The target was the FAD-binding PCMH-type domain of easE, an FAD-linked oxidoreductase from Claviceps fusiformis. Its binding site combined an exposed strand edge, a neighbouring helix bearing aromatic side chains, and the surrounding loops.

Target sequence: HQGRIPLYSAIVESTSDIQSCVKFANHHNLRLVIKNSGHDTAGRSSAPHSFQISTSSLKTISLHENFVPRGSTTGHGPAVTLGAGVMQWEVYAHGVKNAYTILGGECPTVGAVGAFLQGGGVSSIKSFTKGLAVDNVLEFQVVTSNADLVTANENENQDLFWALRGGGGGTFGFVAQATIRVFPD

Starting minibinder, 65 residues: MRIRYVSSDGKRRFILIPLESSDPNIKRYLLIDEVAGVKLTIEFSSDSQLKRLMEILNVKIEIEE

The two are predicted to dock like this:
Amino acid sequence: HQGRIPLYSAIVESTSDIQSCVKFANHHNLRLVIKNSGHDTAGRSSAPHSFQISTSSLKTISLHENFVPRGSTTGHGPAVTLGAGVMQWEVYAHGVKNAYTILGGECPTVGAVGAFLQGGGVSSIKSFTKGLAVDNVLEFQVVTSNADLVTANENENQDLFWALRGGGGGTFGFVAQATIRVFPD
Amino acid sequence: MRIRYVSSDGKRRFILIPLESSDPNIKRYLLIDEVAGVKLTIEFSSDSQLKRLMEILNVKIEIEE
């Protein structure tokens, strides 16, 4: 059973922790994989020499009355910034408490996709963008394969922004946060 | 207590510091990578997992404090 479960997990509580994990894996030529709270770690994601990043502690939800994406002077209205470990049911609960609705319906969870920077496998980015009606995503915070933290939005790192919203295949980065438009009730 | 690990060429040097874990089946450590200049919190369920990580990284215990 040892080959089906990652040997060890790194616990990340911040974007800085994610950057440290990417630096460590790069320095030691280790394969990164991602685990979120709704993900099964069986089999394929536990290749030998793999180093798992757990996003389950990245649960921040921040509501903005009028979000201004980095590099913009124009407000884009109400929005919520979600950490990589936030599940869809958690966003719905937060919306009930704070009187807003998100578009996206039945899709699963906001998840992180950093493991796919180092190779193939099951992509959590499809689950992330499919659940959020991608046109409502205003901004991402992404840790790149070089361990740099970048902002991807309509103004900055636009190619990455398009790719994360379903514009292409391939490896992108570790999505640490996403800001999505919400609709007041 | 700290545990130090080094590679024979000195290019990998780690310090592991035990951390508190609320789950008695989980072992938690702060791993300090002195060469890469980063720190990680790592968890595993058995000492054999830690041993395998150190074997993959080709490091051995140097001196315990």

All structures and binding outcomes here were computed, not measured.

At the start, the binder's fourth strand paired with the target's strand through backbone hydrogen bonds to Ser9 and Ile11. Binder residues Phe14, Leu31, Val38 and Leu40 gathered around the target's Phe24, while binder Arg12 and Asp33 hydrogen-bonded to target His28. Each round modified the template, meaning the best design so far.

Round 1 combined p.Glu43Asp and p.Leu53Met. Glu43, on the binder's fourth strand, paired with the backbone of target Ser9 and touched Ile11; Leu53, on its helix, rested against target Tyr8. Compared with the starting design, predicted binding improved, and both substitutions were carried forward. Asp43 kept the same contacts, while Met53 reached target Phe24 and Phe51 as well as Tyr8. Flexible methionine may have filled this aromatic patch better, although neither change was tested alone.

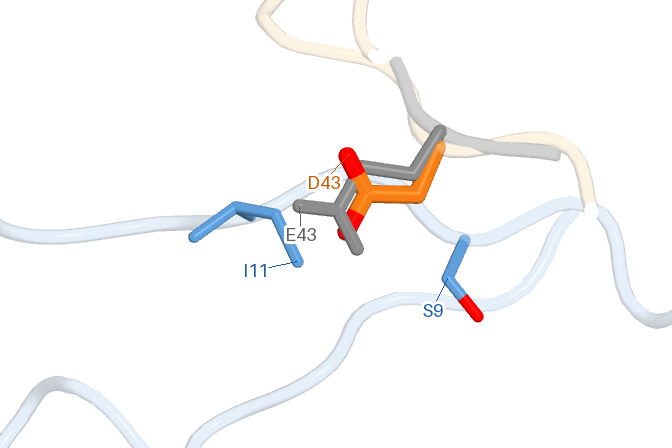
The p.Glu43Asp substitution, with the old side chain in gray, the new one in orange, and target Ser9 and Ile11 in blue. Only one of the repeated predictions is pictured each time, with dashes for its possible hydrogen bonds; only those that persist from model to model count as bonds in the text.

Round 2 tried p.Ile42Ser on the fourth strand, where isoleucine grazed target Ser9, Ala10 and Phe51. With serine in place, predicted engagement was far worse than the template's. No reliable binding pose emerged. Despite its light contacts, isoleucine probably supplied hydrophobic bulk that supported the pairing strand.

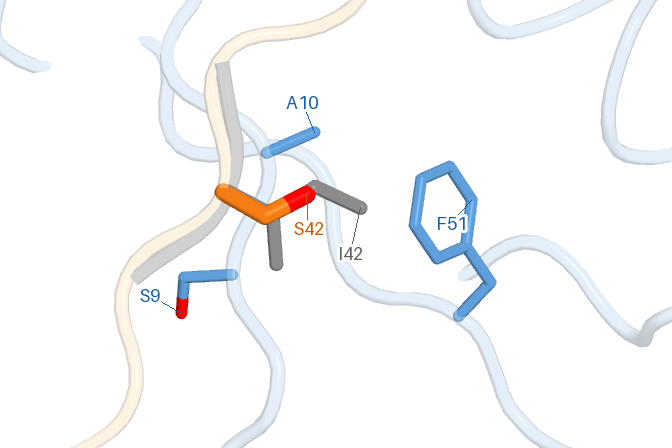
The p.Ile42Ser variant overlaid on the template's pose, beside target Ser9, Ala10 and Phe51.

Round 3 paired p.Arg12Ile with p.Lys39Glu. Arg12, on the second strand, both hydrogen-bonded to and leaned against target His28; Lys39, on the fourth, only brushed target Ser20. With both installed, the design was predicted to be an inferior binder. Glu39 remained peripheral, and Ile12 still touched His28 but lacked the hydrogen bond, a plausible cost that this pair could not isolate.

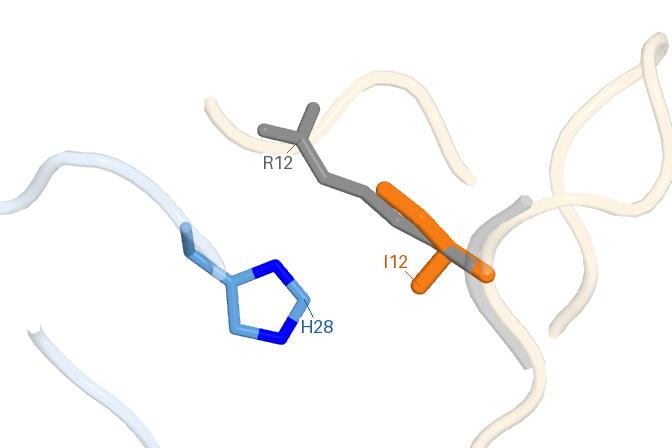
The p.Arg12Ile substitution beside target His28.

Round 4 brought p.Thr41Ile and p.Asp43Leu to the fourth strand. The old residues made backbone hydrogen bonds to target Ile11 and Ser9, respectively, and both touched Ile11. According to the model, the pair lowered affinity sharply. The backbone bonds survived, and Leu43 still touched target Ile11, although Ile41 no longer packed against it. That small change did not explain so large a drop.

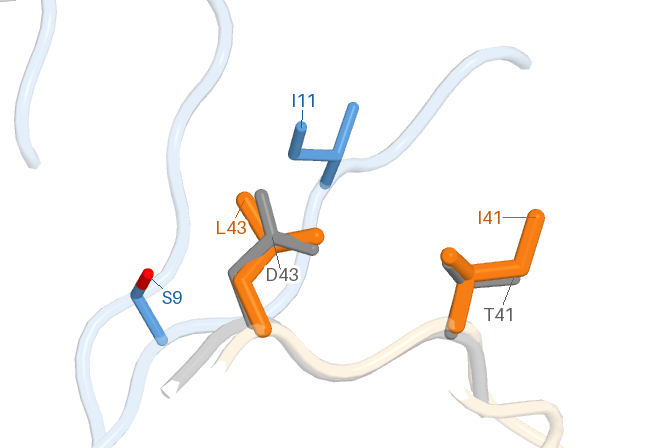
The p.Thr41Ile and p.Asp43Leu substitutions opposite target Ser9 and Ile11.

Round 5 altered two loop positions with p.Val35Trp and p.Ser45Leu. Val35 had skimmed target His27, and Ser45 target Pro6 and Leu7. Against the template, computed binding came out worse. The pose shifted: Trp35 met target Asp185, Leu45 met target His39 and Met87, and the binder lost its Arg12 contacts with His28 and its Phe14 contact with Phe24. The larger hydrophobic groups may have favored another placement at the expense of established contacts.

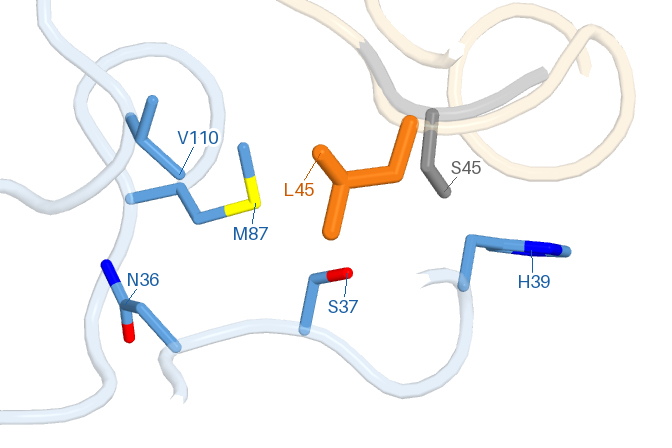
The p.Ser45Leu substitution near target His39 and Met87, with the template overlaid on the variant's pose.

Round 6 tested p.Lys39Arg and p.Phe44Ile on the fourth strand, where Lys39 grazed target Ser20 and Phe44 lay against target Tyr8. With these in place, the target was predicted to be engaged less well than by the template. Both new residues kept those partners, but binder Gln49 lost target Pro6 and Tyr8, and binder Met53 lost Phe24. Removing the aromatic ring may have unsettled the binder's helix, though Arg39 could have contributed.

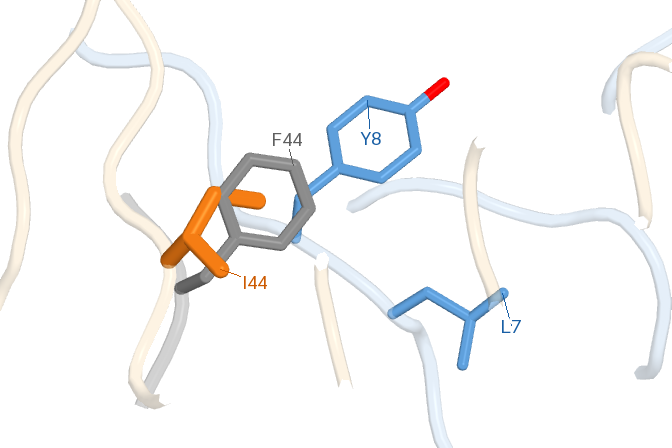
The p.Phe44Ile substitution beside target Leu7 and Tyr8.

Round 7 introduced p.Ile42Gln, replacing the isoleucine that lightly touched target Ser9, Ala10 and Phe51. With glutamine installed, the design was expected to be a far poorer binder. It could not be placed confidently on the target. Since both small serine and longer glutamine fared badly, the position probably needed hydrophobic character or isoleucine's strand-favoring branched shape.

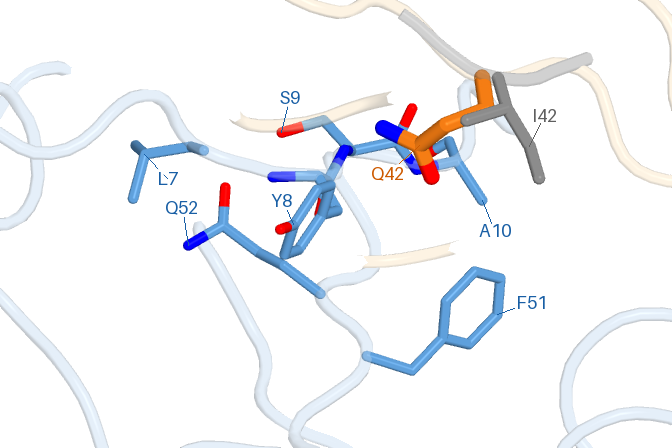
The p.Ile42Gln variant overlaid on the template's pose, near target Tyr8, Ser9, Ala10 and Phe51.

Round 8 made p.Leu31Gln on the third strand, where leucine sat against target Phe24. Per the model, this greatly reduced affinity. No dependable pose was found. A polar amide was probably costly to bury in the hydrophobic cluster around that ring.

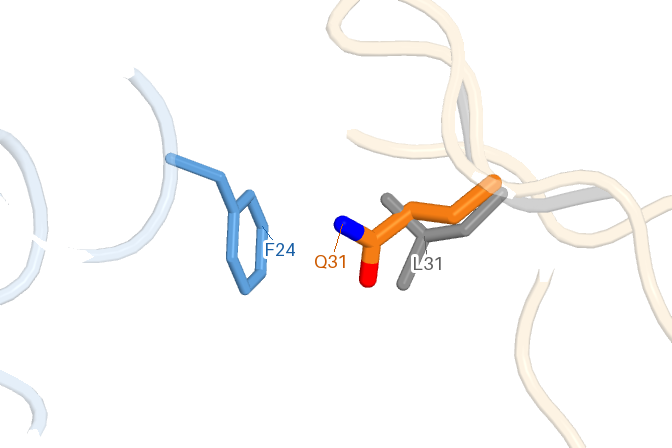
The p.Leu31Gln variant overlaid on the template's pose, beside target Phe24.

Round 9 combined p.Arg28Met on the third strand with p.Lys39Ala on the fourth. The old residues made glancing contacts with target Ile11 and Ser20, respectively. Relative to the template, the prediction was far worse. The binder adopted a different pose, with Ala39 grazing target Gly104 and Ile125 and Met28 finding no consistent partner. The faint original contacts offered little explanation, though removing two positive charges may have mattered.

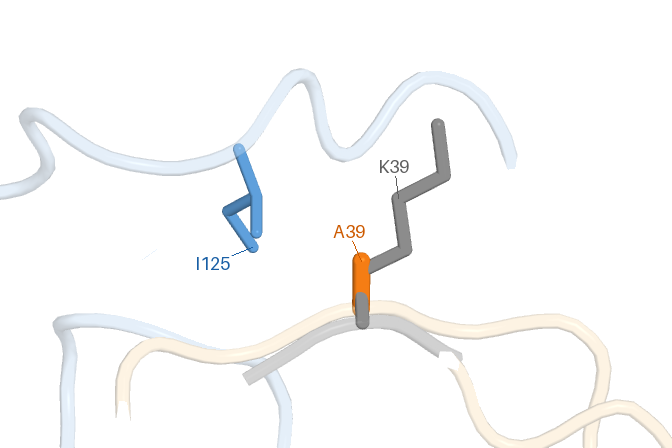
The p.Lys39Ala substitution near target Ile125, with the template overlaid on the variant's pose.

Round 10 placed p.Gln49Asp in the binder's helix, where glutamine rested on target Pro6 and Tyr8. With aspartate in place, modelled engagement was better, and this design became the template. Asp49 formed a salt bridge with target Arg4, touched Pro6 and Leu7, and hydrogen-bonded to the Leu7 backbone. Binder Ser45 and Arg52 also gained hydrogen bonds to the backbones of target Leu7 and Arg4, respectively. The complementary charge probably helped seat the helix against this target loop.

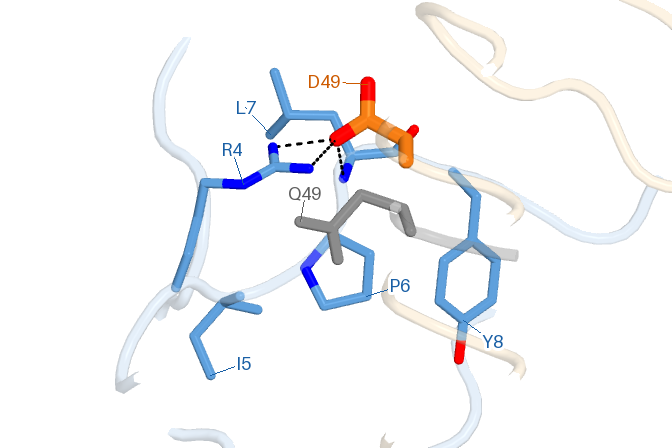
The p.Gln49Asp substitution among target Arg4, Pro6, Leu7 and Tyr8.

Round 11 tried p.Ser48Ile at the neighbouring helix position, where serine hydrogen-bonded to target Arg4. With isoleucine installed, the design was predicted to bind less well than the template. Ile48 made no lasting target contact, and binder Arg52 lost its bond to Arg4. A small polar residue apparently suited this network better than a bulky hydrocarbon.

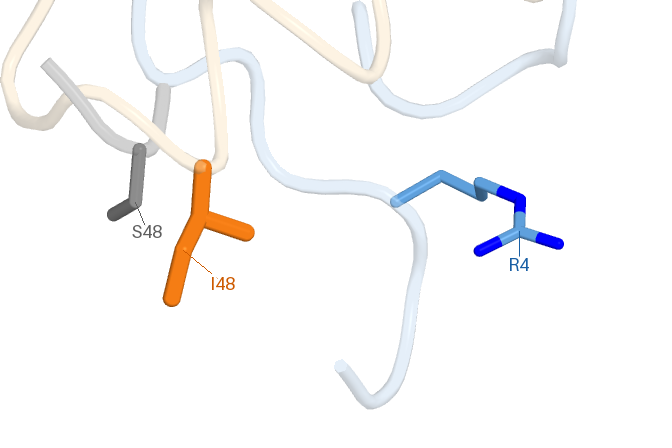
The p.Ser48Ile substitution near target Arg4.

Round 12 applied p.Arg12Ile alone, replacing the arginine that touched and hydrogen-bonded to target His28. The model indicated lower affinity. Ile12 kept the touch without the bond, and farther away binder Asp49 lost its salt bridge. Isolating the substitution supported the idea that arginine's long, polar side chain offered more than simple packing.

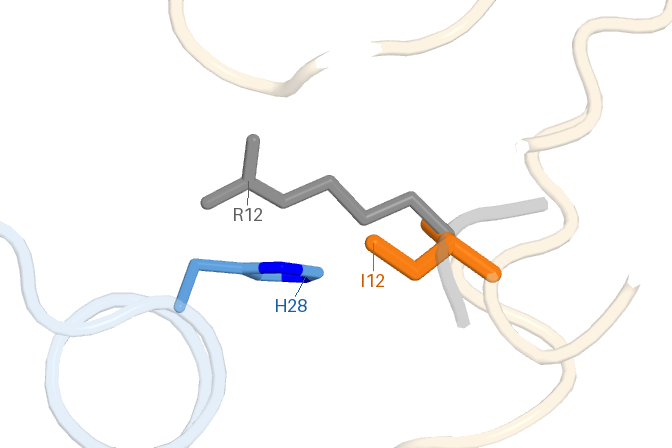
The p.Arg12Ile substitution next to target His28.

Round 13 joined p.Arg12Pro with p.Arg28Ile, replacing one arginine bonded to target His28 and another that skimmed target Ile11. Set against the template, predicted binding was far worse. No trustworthy pose emerged. Proline could not supply arginine's hydrogen bond and may also have disrupted the second strand, but Ile28's share remained unknown.

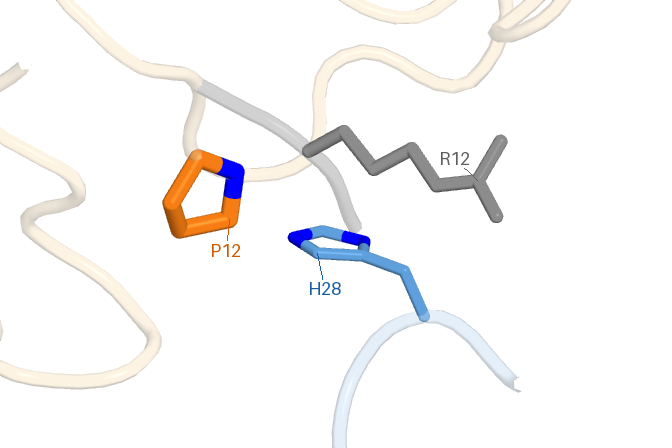
The p.Arg12Pro substitution beside target His28, with the variant overlaid on the template's pose.

Round 14 made p.Leu57Ile in the binder's helix, where leucine contacted target Leu30. With isoleucine in place, computed engagement fell far below the template's. Ile57 touched both His28 and Leu30 on the target, but binder Asp49 and Arg52 lost their bonds to Arg4, and binder Met53 lost Phe51. Branching closer to the backbone may have nudged the helix out of its favored position.

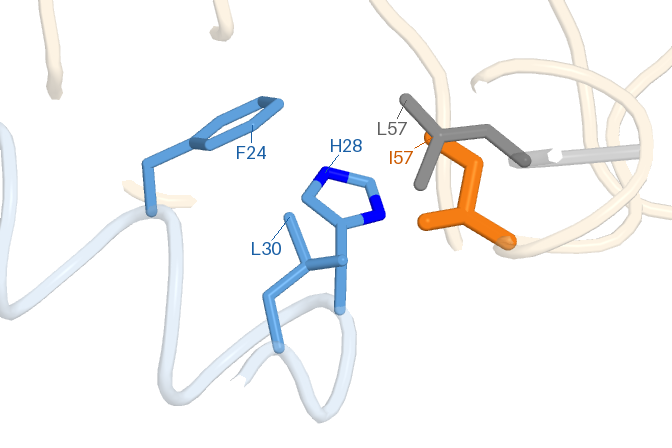
The p.Leu57Ile substitution near target Phe24, His28 and Leu30.

Round 15 tested p.Phe44Tyr, adding a hydroxyl to the fourth-strand ring that lay against target Tyr8. Per the model, affinity declined. Tyr44 kept that contact and binder Arg52 gained one with target Leu7, but binder Ile42, Ser45 and Asp49 lost interactions with target Tyr8, Leu7 and Pro6, respectively. Together with round 6, this suggested that phenylalanine's particular shape supported the surrounding contacts.

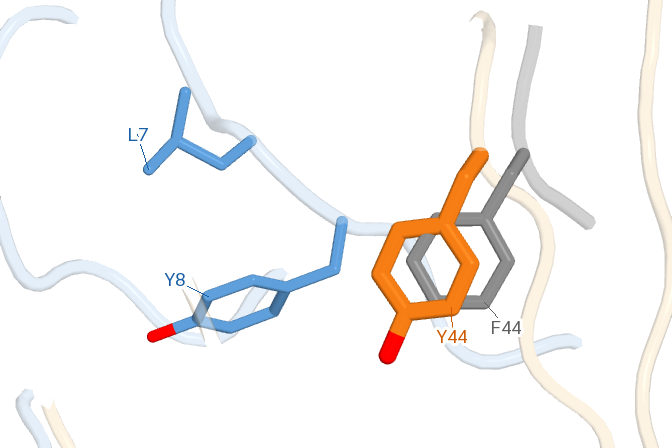
The p.Phe44Tyr substitution beside target Leu7 and Tyr8.

The best design came from round 10 and carried p.Glu43Asp, p.Gln49Asp and p.Leu53Met. It was predicted to bind far better than the start, with a confidently modelled interface.

Final sequence: MRIRYVSSDGKRRFILIPLESSDPNIKRYLLIDEVAGVKLTIDFSSDSDLKRMMEILNVKIEIEE

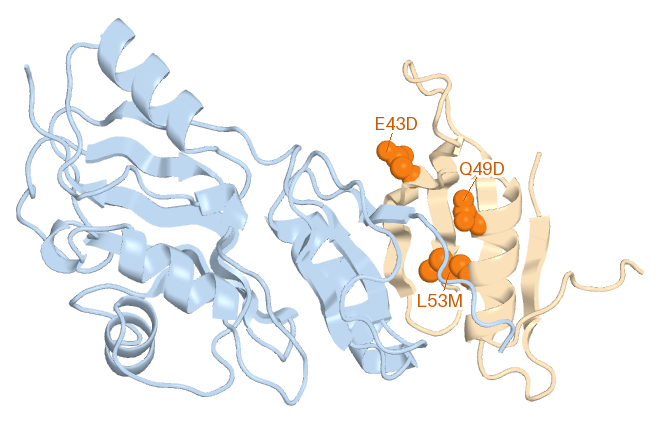
The final complex, with the target in pale blue, the binder in pale orange, and side chains that differ from the start as orange spheres.

For this target, the predictions favored a binder that paired its backbone at positions 41, 43 and 45 with target Ile11, Ser9 and Leu7, and covered the target's Tyr8, Phe24 and Phe51 with hydrophobic side chains. Binder Phe14, Val38 and Leu40 contributed to that cover but were never varied. The preferred residues nearby were leucine at 31, isoleucine at 42, phenylalanine at 44 and leucine at 57, plus methionine at 53 together with aspartate at 43.

Around that core, the predictions favored specific polar partners: binder Arg12, alongside Asp33, for target His28, and a small polar Ser48, an acidic Asp49 and a backbone-binding Arg52 for target Arg4. They argued against polar replacements at 31 or 42, isoleucine at 12, 48 or 57, and paired hydrophobic substitutions at 41 and 43, 35 and 45, or 28 and 39. Even conservative swaps at 44 and 57 were disfavored, keeping their local contact while others around them were lost.